A binder for this site on tubulin-specific chaperone A from Tilletia faces a mixed chemical problem. The target's helices place small hydrophobic side chains among serines, amides and charged groups, and a loop near its N-terminus adds exposed backbone. Covering the hydrophobic parts releases water favorably, but any polar group buried along the way needs a new partner.

The target sequence is: MSNPILFEASSVGAQAANEAFDAYQHTLNKDADRLDHAEAKSQLIRKVRLIVDAAIDRFQEQNDDIVSPDARKEARTVAEEAVVTLLDSEGVRDLQATS

The starting binder, a nanobody, is: QVQLQESGGGLVQAGGSLRLSCAASGSISSIDAMGWYRQAPGKQRELVAVITKRVIVYADSVKGRFTISRDNAKNTVYLQMDSLRPEDTAVYYCNALRYGEPIENYWGQGTQVTVSS

The predicted pose of the binder on its target:
């Protein structure tokens, strides 16, 4: 519980952000001119939360072990911050900031 | 299935620099994330940096001083540590994550970094 949980949290969070953004990139490619930055951010945050929770559920089942509330919070925080950073750095159209 | 070999640790004066390396071998084609964690005496292991295909994350305490990078051709991750402080003294562990079913992680043996004042 101690060492694997701490490690899994940060790396799982980072990878969850990676996966969420990969999936969202296809949405951007299809509907780029219909999305704004604030809506894309909200969708990505919801998606990373689901991905993190699913990954933690898999980990708990695979290891017959409990991920602490602190570790879950860390994974979510890492994922949310990372996916927002990706969105900002991709140069995704920030139409709301310029309106 | 995955072996991680760290190198580059040592003793350095405050304000100095070190570069850590971690080479991965074995069943490496499915490694998704690699990173560095550290553990100081009497403390819990903590994140330093992690890198995925799209994402880099740093601990707040090292932002602006440390840089993680990855050479996919060599299956090697690096940690460039600049402006080192005595508080950075720790054993630094390389980690690799296979994000699948099952989720698997692999650890190196660690390399000591000691920063003297």
């Amino acid at each position: 519980m101690s060492n694997p949980i701490l490690f899994e949290a940060s790396s799982v969070g980072a990878q969850a952000a990676n996966e969420a953004f990969d999936a969202y990139q296809h949405t951007l490619n299809k509907d780029a001119d219909r999305l704004d930055h604030a809506e894309a951010k909200s969708q990505l945050i919801r998606k990373v939360r689901l991905i993190v929770d699913a990954a933690i559920d898999r980990f708990q089942e695979q290891n017959d072990d409990i991920v602490s509330p602190d570790a879950r919070k860390e994974a979510r925080t890492v994922a949310e911050e990372a996916v927002v950073t990706l969105l900002d750095s991709e140069g995704v159209r920030d139409l709301q900031a310029t309106s | 299935q995955v072996q991680l070999q760290e190198s580059g640790g040592g003793l350095v004066q405050a304000g100095g620099s070190l570069r850590l390396s971690c080479a991965a071998s074995g069943s490496i084609s499915s490694i998704d994330a690699m990173g560095w964690y550290r553990q100081a005496p009497g403390k819990q292991r903590e994140l330093v940096a992690v890198i995925t295909k799209r994402v880099i994350v740093y601990a707040d305490s090292v932002k602006g001083r440390f840089t993680i990078s990855r050479d996919n051709a060599k299956n090697t991750v690096y940690l460039q540590m600049d402006s080192l402080r005595p508080e950075d003294t720790a054993v630094y562990y390389c980690n690799a994550l296979r994000y699948g079913e099952p989720i698997e992680n692999y650890w190196g043996q660690g390399t000591q970094v000691t920063v003297s004042s």

All structures and binding outcomes here are computed predictions, not measurements. Residues are numbered sequentially along each chain, without an antibody numbering scheme. Every replacement is in the binder, and each variant is built on and compared with the baseline, the best design up to that point.

Let's begin with aspartate 32 to asparagine in CDR1, together with proline 102 to threonine in CDR3. The pair is predicted to help binding. Position 32 still rests against target Gln15, now without a negative charge, and position 102 stays against target Gln62, now without a ring constraining its backbone. Nearby, binder Asn105 gains a hydrogen bond to target Ser11 while binder Tyr37 loses one. The contacts do not single out either replacement, and both enter the baseline.

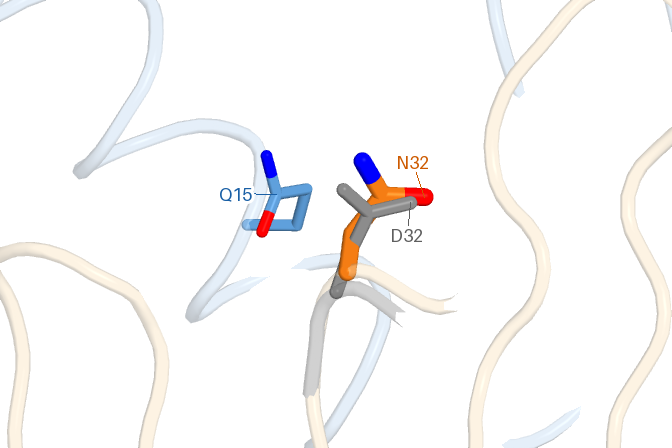
Aspartate 32 to asparagine beside target Gln15, with the old side chain in gray, the new one in orange and target residues in blue, as in the other close-ups. Each close-up shows one of several predicted models, with close polar atoms joined by dashes; the description keeps to bonds found in a majority of the models.

Now take glutamate 104 to threonine in CDR3. The predicted outcome is a gain of affinity. The glutamate only grazes target Pro4, and the threonine makes no lasting contact, so the effect is probably indirect. Binder Tyr99 now hydrogen-bonds to target Glu19, and shedding a negative charge may suit this rather acidic target. Thr104 is carried forward.

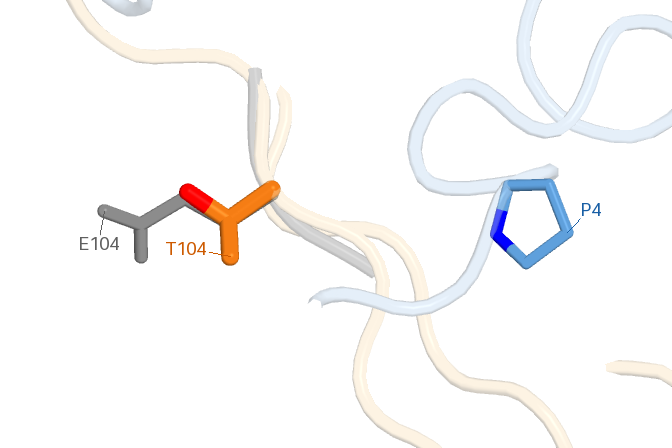
Glutamate 104 to threonine, with target Pro4.

Applied together, serine 29 to glutamate in CDR1 and valine 57 to asparagine in CDR2 are predicted to be highly detrimental. Position 29 stays clear of the target in both forms. Val57 lies against target Val78, a hydrophobic pairing that the polar asparagine hardly maintains, and binder Lys53 loses its backbone hydrogen bond to target Asn18. That points toward position 57, though a double replacement cannot settle it. The baseline stands.

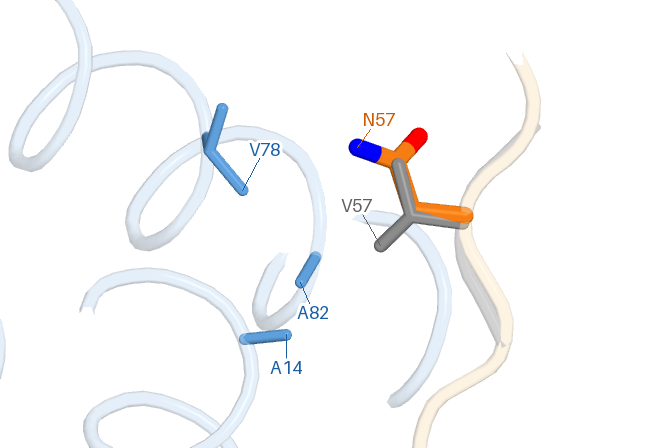
Valine 57 to asparagine, with target Ala14, Val78 and Ala82.

It would seem that valine 57 to asparagine, combined with threonine 102 back to proline, leaves predicted affinity much lower. Here the asparagine does stay against target Val78, and the proline meets target Gln62 as the threonine does. Touching is not the same as matching, however: an amide gives up water to sit against a valine and gets no hydrogen bond from it in return. Neither replacement is kept.

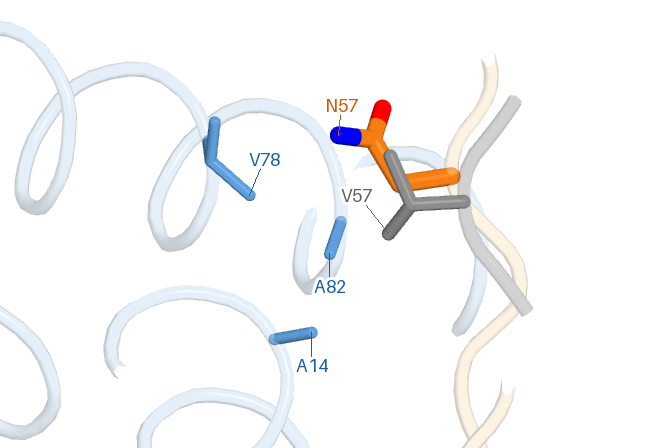
Valine 57 to asparagine, shown near target Ala14, Val78 and Ala82.

Let's look at asparagine 105 to glutamine in CDR3. It is expected to hurt binding. The asparagine lies against target Glu8 and hydrogen-bonds to target Ser11. Longer by one carbon, the glutamine bonds to the backbone of Glu8 instead. Other binder residues take over Ser11, but Tyr99 loses its bond to target Glu19 and Ile103 its contact with target Arg58, so the extra reach may unsettle the loop. The baseline keeps Asn105.

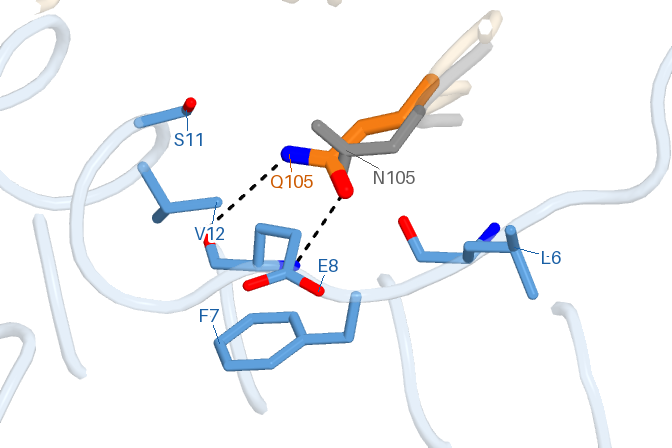
Asparagine 105 to glutamine, with target Leu6, Phe7, Glu8, Ser11 and Val12.

For valine 57 to asparagine on its own, the prediction is a large loss of affinity. Contact with target Val78 fades, and the backbone bond from binder Lys53 to target Asn18 disappears again. This replacement is therefore enough to account for both earlier losses that involved it, which leaves its partners' effects unknown. A nonpolar side chain probably helps seat CDR2 here, and Val57 stays.

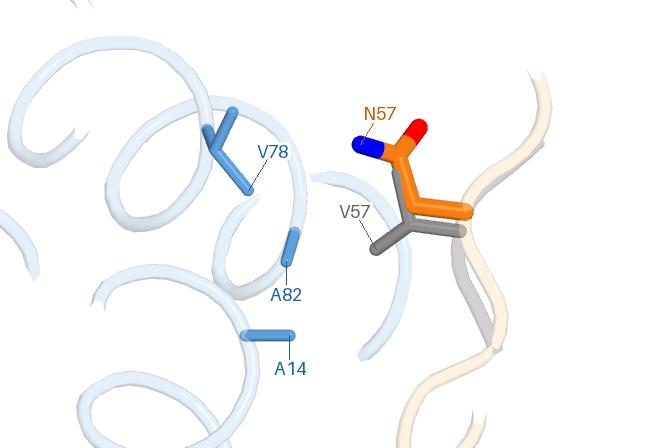
Valine 57 to asparagine as a single replacement, with target Ala14, Val78 and Ala82.

Applied to CDR3, leucine 97 to aspartate with asparagine 105 to glutamine is predicted to be beneficial. The leucine lies over target Ser11, Val12 and Gln15, whereas the aspartate hydrogen-bonds to Ser11 and Gln15, both good donors for a carboxylate. Gln105 now reaches target Ile5 and Leu6 and bonds to the Leu6 backbone, while framework Arg45 of the binder gains a salt bridge to target Glu8. These gains apparently outweigh some lost CDR2 contacts with target Asn18 and Asp22. Since Gln105 alone is unfavorable, the benefit depends on Asp97, by itself or in cooperation. Both join the baseline.

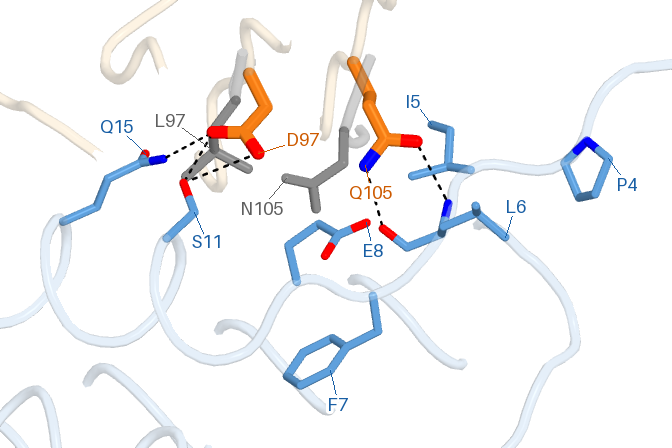
Leucine 97 to aspartate and asparagine 105 to glutamine, with target Ile5, Leu6, Glu8, Ser11 and Gln15 among the residues drawn.

In the model, valine 55 to isoleucine in CDR2 with isoleucine 103 to phenylalanine in CDR3 leaves affinity lower. Val55 fits among target Ala14, Ala82 and Leu86, and the larger isoleucine loses Ala82. Ile103 touches target Ile5, Arg58 and Phe59 and makes a backbone hydrogen bond to target Gln62. Of these, the phenylalanine keeps only Arg58, adding target Ala55. Extra bulk seems to spoil the fit at one or both sites, and the variant is dropped.

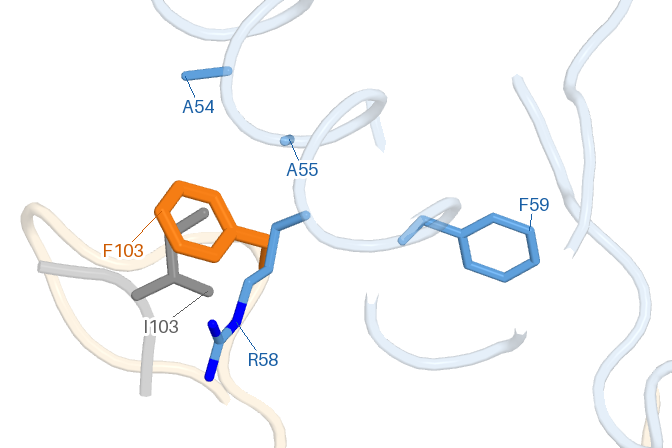
Isoleucine 103 to phenylalanine, with the old binder laid onto the new pose beside target Ala54, Ala55, Arg58 and Phe59.

Let's turn to glycine 100 to aspartate in CDR3. It is predicted to weaken binding. The glycine backbone hydrogen-bonds to target Arg58. An aspartate might look like a natural partner for that arginine, yet it forms no salt bridge and the backbone bond is lost. Glycine may permit a loop shape that a side chain disfavors, and it remains in the baseline.

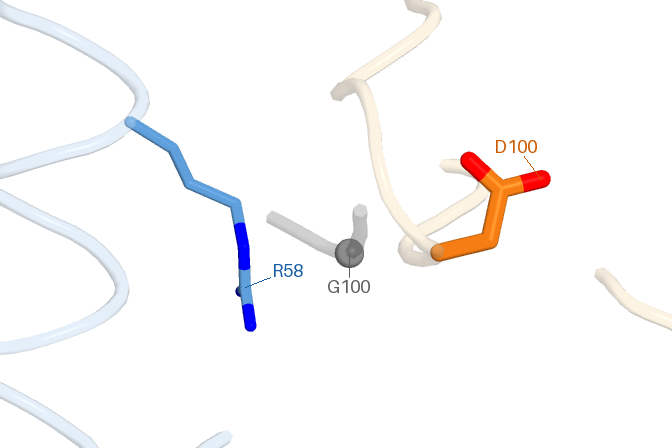
Glycine 100 to aspartate, with target Arg58.

Consider arginine 98 to lysine with threonine 102 to serine, both in CDR3. The computed outcome is a loss of affinity. Before and after, position 98 just brushes target Gln15 and position 102 just brushes target Gln62, so the direct contacts do not explain it. Binder Leu47 and Val50 both lose target Ser10, hinting that even conservative replacements can alter the seating. Neither is adopted.

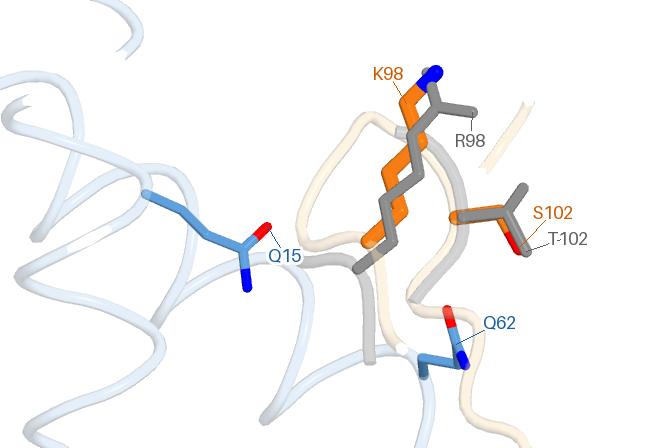
Arginine 98 to lysine and threonine 102 to serine, with target Gln15 and Gln62.

Introduced together in CDR3, arginine 98 to glutamate and tyrosine 99 to glutamate are predicted to be very damaging. In this baseline, Tyr99 lies against target Phe7, Val12 and Gln15, hydrogen-bonds to the backbone of target Leu6 and Glu8, and bonds to Gln15 through its own backbone. Neither glutamate holds any steady contact. Losing the tyrosine is a plausible cause, though the sharp swing toward negative charge may also contribute. The baseline is unchanged.

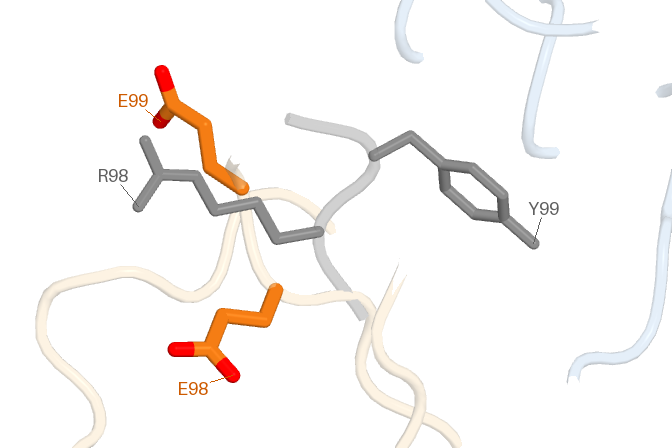
Arginine 98 to glutamate and tyrosine 99 to glutamate, with the old binder laid onto the new pose and no target residue close enough to draw.

It would seem that arginine 54 to asparagine in CDR2, with glutamate 101 to lysine in CDR3, leaves predicted affinity about where it was. The asparagine gives up a salt bridge to target Asp22 and a hydrogen bond to target Gln25. It retains contact with target Phe21 and Leu86 and the backbone bond to target Asn18, and adds a side-chain bond to Asn18. Position 101 only skims target Arg58 with either charge. The salt bridge may be dispensable, unless the replacements offset each other. With no clear gain, the baseline stays.

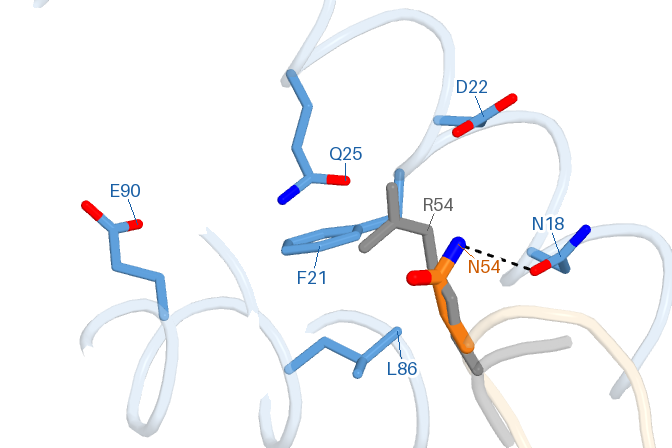
Arginine 54 to asparagine, with target Asn18, Phe21, Asp22, Gln25, Leu86 and Glu90.

Let's examine glutamate 101 to tyrosine with glutamine 105 to arginine, both in CDR3. They are expected to hurt binding severely. The tyrosine finds no stable partner. The arginine forms a salt bridge with target Glu8 but abandons the glutamine's hold on target Ile5 and Leu6. The whole pose shifts, and binder Asp97 loses its bond to target Gln15. A new ion pair apparently cannot pay for that rearrangement, and the variant is set aside.

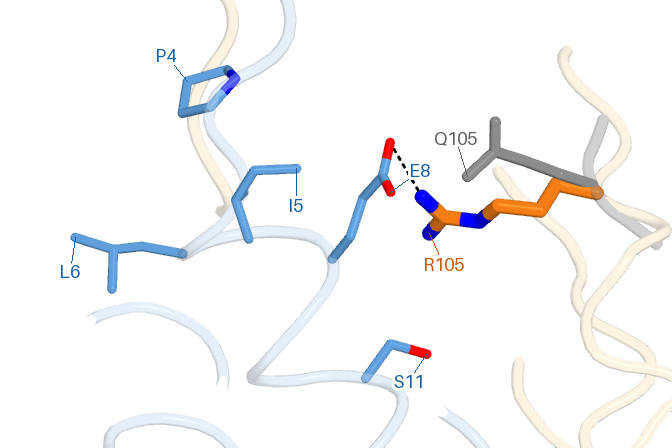
Glutamine 105 to arginine, with target Pro4, Ile5, Leu6, Glu8 and Ser11.

With aspartate 97 to lysine and threonine 102 to arginine in CDR3, the prediction is a loss of affinity. Lysine cannot accept hydrogen bonds as the aspartate does from target Ser11 and Gln15, and it scarcely reaches Ser11. Arg102 makes fuller contact with target Gln62, which apparently does not compensate. The result fits a preference for an acceptor at 97 without isolating it, and the baseline holds.

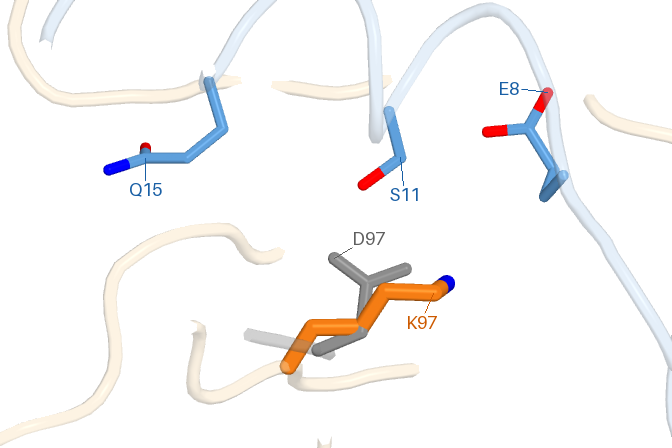
Aspartate 97 to lysine, with target Glu8, Ser11 and Gln15.

Applied alone, valine 55 to threonine in CDR2 is predicted to be strongly detrimental. The variant yields no reliable bound structure, so its contacts cannot be read. Threonine has nearly the shape of valine, with a hydroxyl in place of a methyl. A reasonable inference is that the hydrophobic patch of target Ala14, Ala82 and Leu86 tolerates that hydroxyl poorly. Val55 is retained.

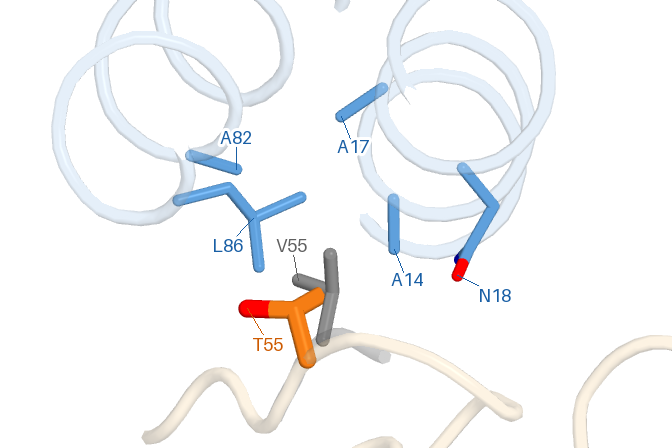
Valine 55 to threonine, with the variant laid onto the earlier design's pose near target Ala14, Ala17, Asn18, Ala82 and Leu86.

By the computation, aspartate 97 back to leucine, with arginine 98 to lysine, leaves affinity far lower. The leucine covers target Ser11, Val12 and Gln15 again but cannot supply the aspartate's hydrogen bonds, and Lys98 has no steady contact. Binder Arg45 also loses its salt bridge to target Glu8. The variant restores the unfavorable pairing of Leu97 with Gln105, though the lysine may share responsibility. It is not kept.

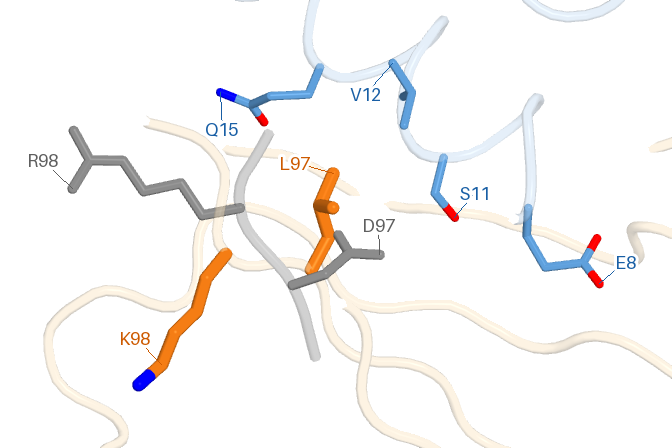
Aspartate 97 to leucine and arginine 98 to lysine, with target Glu8, Ser11, Val12 and Gln15.

Let's talk about alanine 33 to proline in CDR1 with glycine 100 to lysine in CDR3. They are predicted to hurt binding greatly. Position 33 moves from target Gln15 to target Ser11, and binder Asp97 loses its bond to that serine. Lys100, like the aspartate tried there, gives up the backbone bond to target Arg58. Both replacements restrict backbone freedom, so either could distort its loop. The baseline remains.

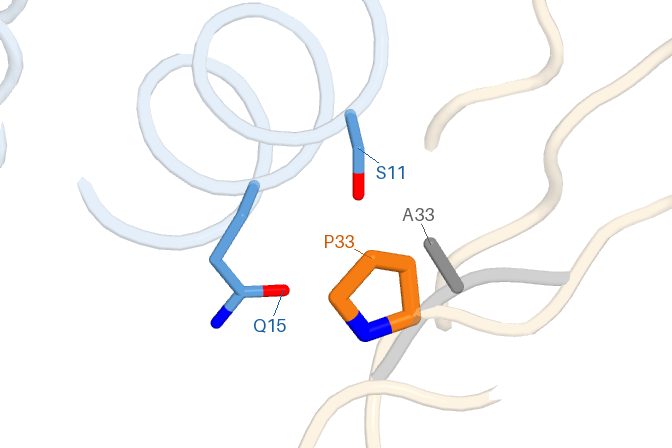
Alanine 33 to proline, with target Ser11 and Gln15.

For alanine 33 to glutamine in CDR1, the predicted outcome is reduced affinity. The alanine simply rests against target Gln15, whereas the glutamine hydrogen-bonds to target Ser11 and to the backbone of Ser11 and Gln15. Meanwhile binder Asn32, Arg45 and Leu47 lose contacts with target Gln15, Glu8 and Ser10, respectively. The longer side chain may win its bonds at the expense of the surrounding fit, and Ala33 stays.

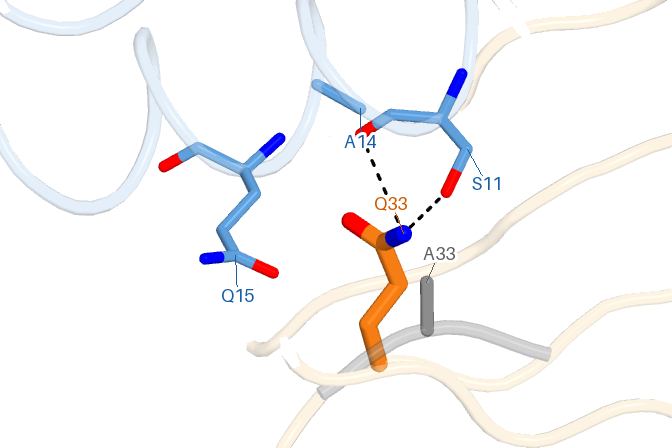
Alanine 33 to glutamine, with target Ser11, Ala14 and Gln15.

Applied to this binder, tyrosine 99 to leucine in CDR3 is predicted to be detrimental. The leucine keeps contact with target Val12 and Gln15 and gains a backbone bond to target Arg58. It loses target Phe7 and the hydrogen bonds to the backbone of target Leu6 and Glu8. Hydrophobic bulk thus seems to do only part of the job of tyrosine's ring and hydroxyl, and Tyr99 is kept.

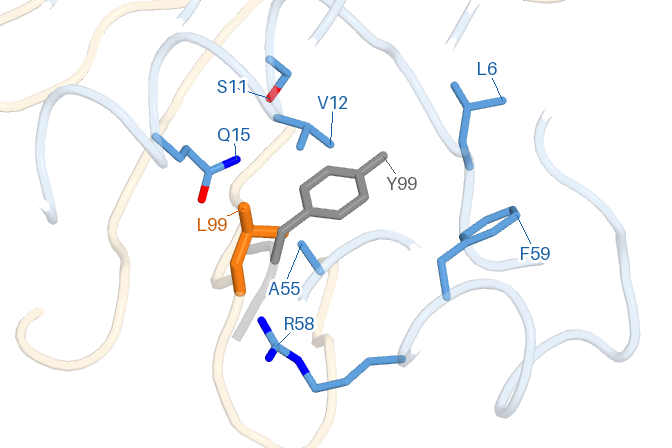
Tyrosine 99 to leucine, with target Leu6, Val12, Gln15 and Arg58 among the residues drawn.

The best design overall differs from the start by Asn32, Asp97, Thr102, Thr104 and Gln105. It is predicted to bind far better, and its interface is modelled with confidence.

Its sequence is: QVQLQESGGGLVQAGGSLRLSCAASGSISSINAMGWYRQAPGKQRELVAVITKRVIVYADSVKGRFTISRDNAKNTVYLQMDSLRPEDTAVYYCNADRYGETITQYWGQGTQVTVSS

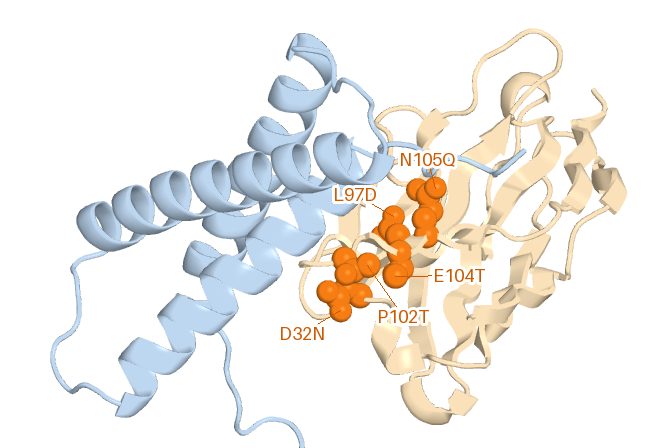
The whole final complex, with the target in pale blue, the binder in pale orange and the side chains that differ from the start as orange spheres.

For this target, the predictions favor compact, nonpolar side chains in CDR2. Binder Val55 suits target Ala14, Ala82 and Leu86. Valine is also preferred to asparagine at binder position 57, near target Val78, although that contact is not prominent in the final model. Binder position 54 covers target Phe21 and Leu86 and bonds to Asn18, and it appears able to do so as arginine or asparagine.

In CDR3, they favor well-placed hydrogen bonds. Binder Asp97 accepts them from target Ser11 and Gln15, and in its company Gln105 reaches the backbone of target Leu6. Binder Tyr99 combines aromatic contact at target Phe7 and Val12 with bonds to the same N-terminal loop. Gly100 and Ile103 of the binder hold the side around target Arg58, Phe59 and Gln62, while threonine is preferred to glutamate at 104.

The predictions argue against polar groups at binder positions 55 and 57, larger residues at 33 and 100, and giving up Asp97 or Tyr99. Above all, they discourage adding a hydrogen bond or salt bridge that displaces the contacts around it.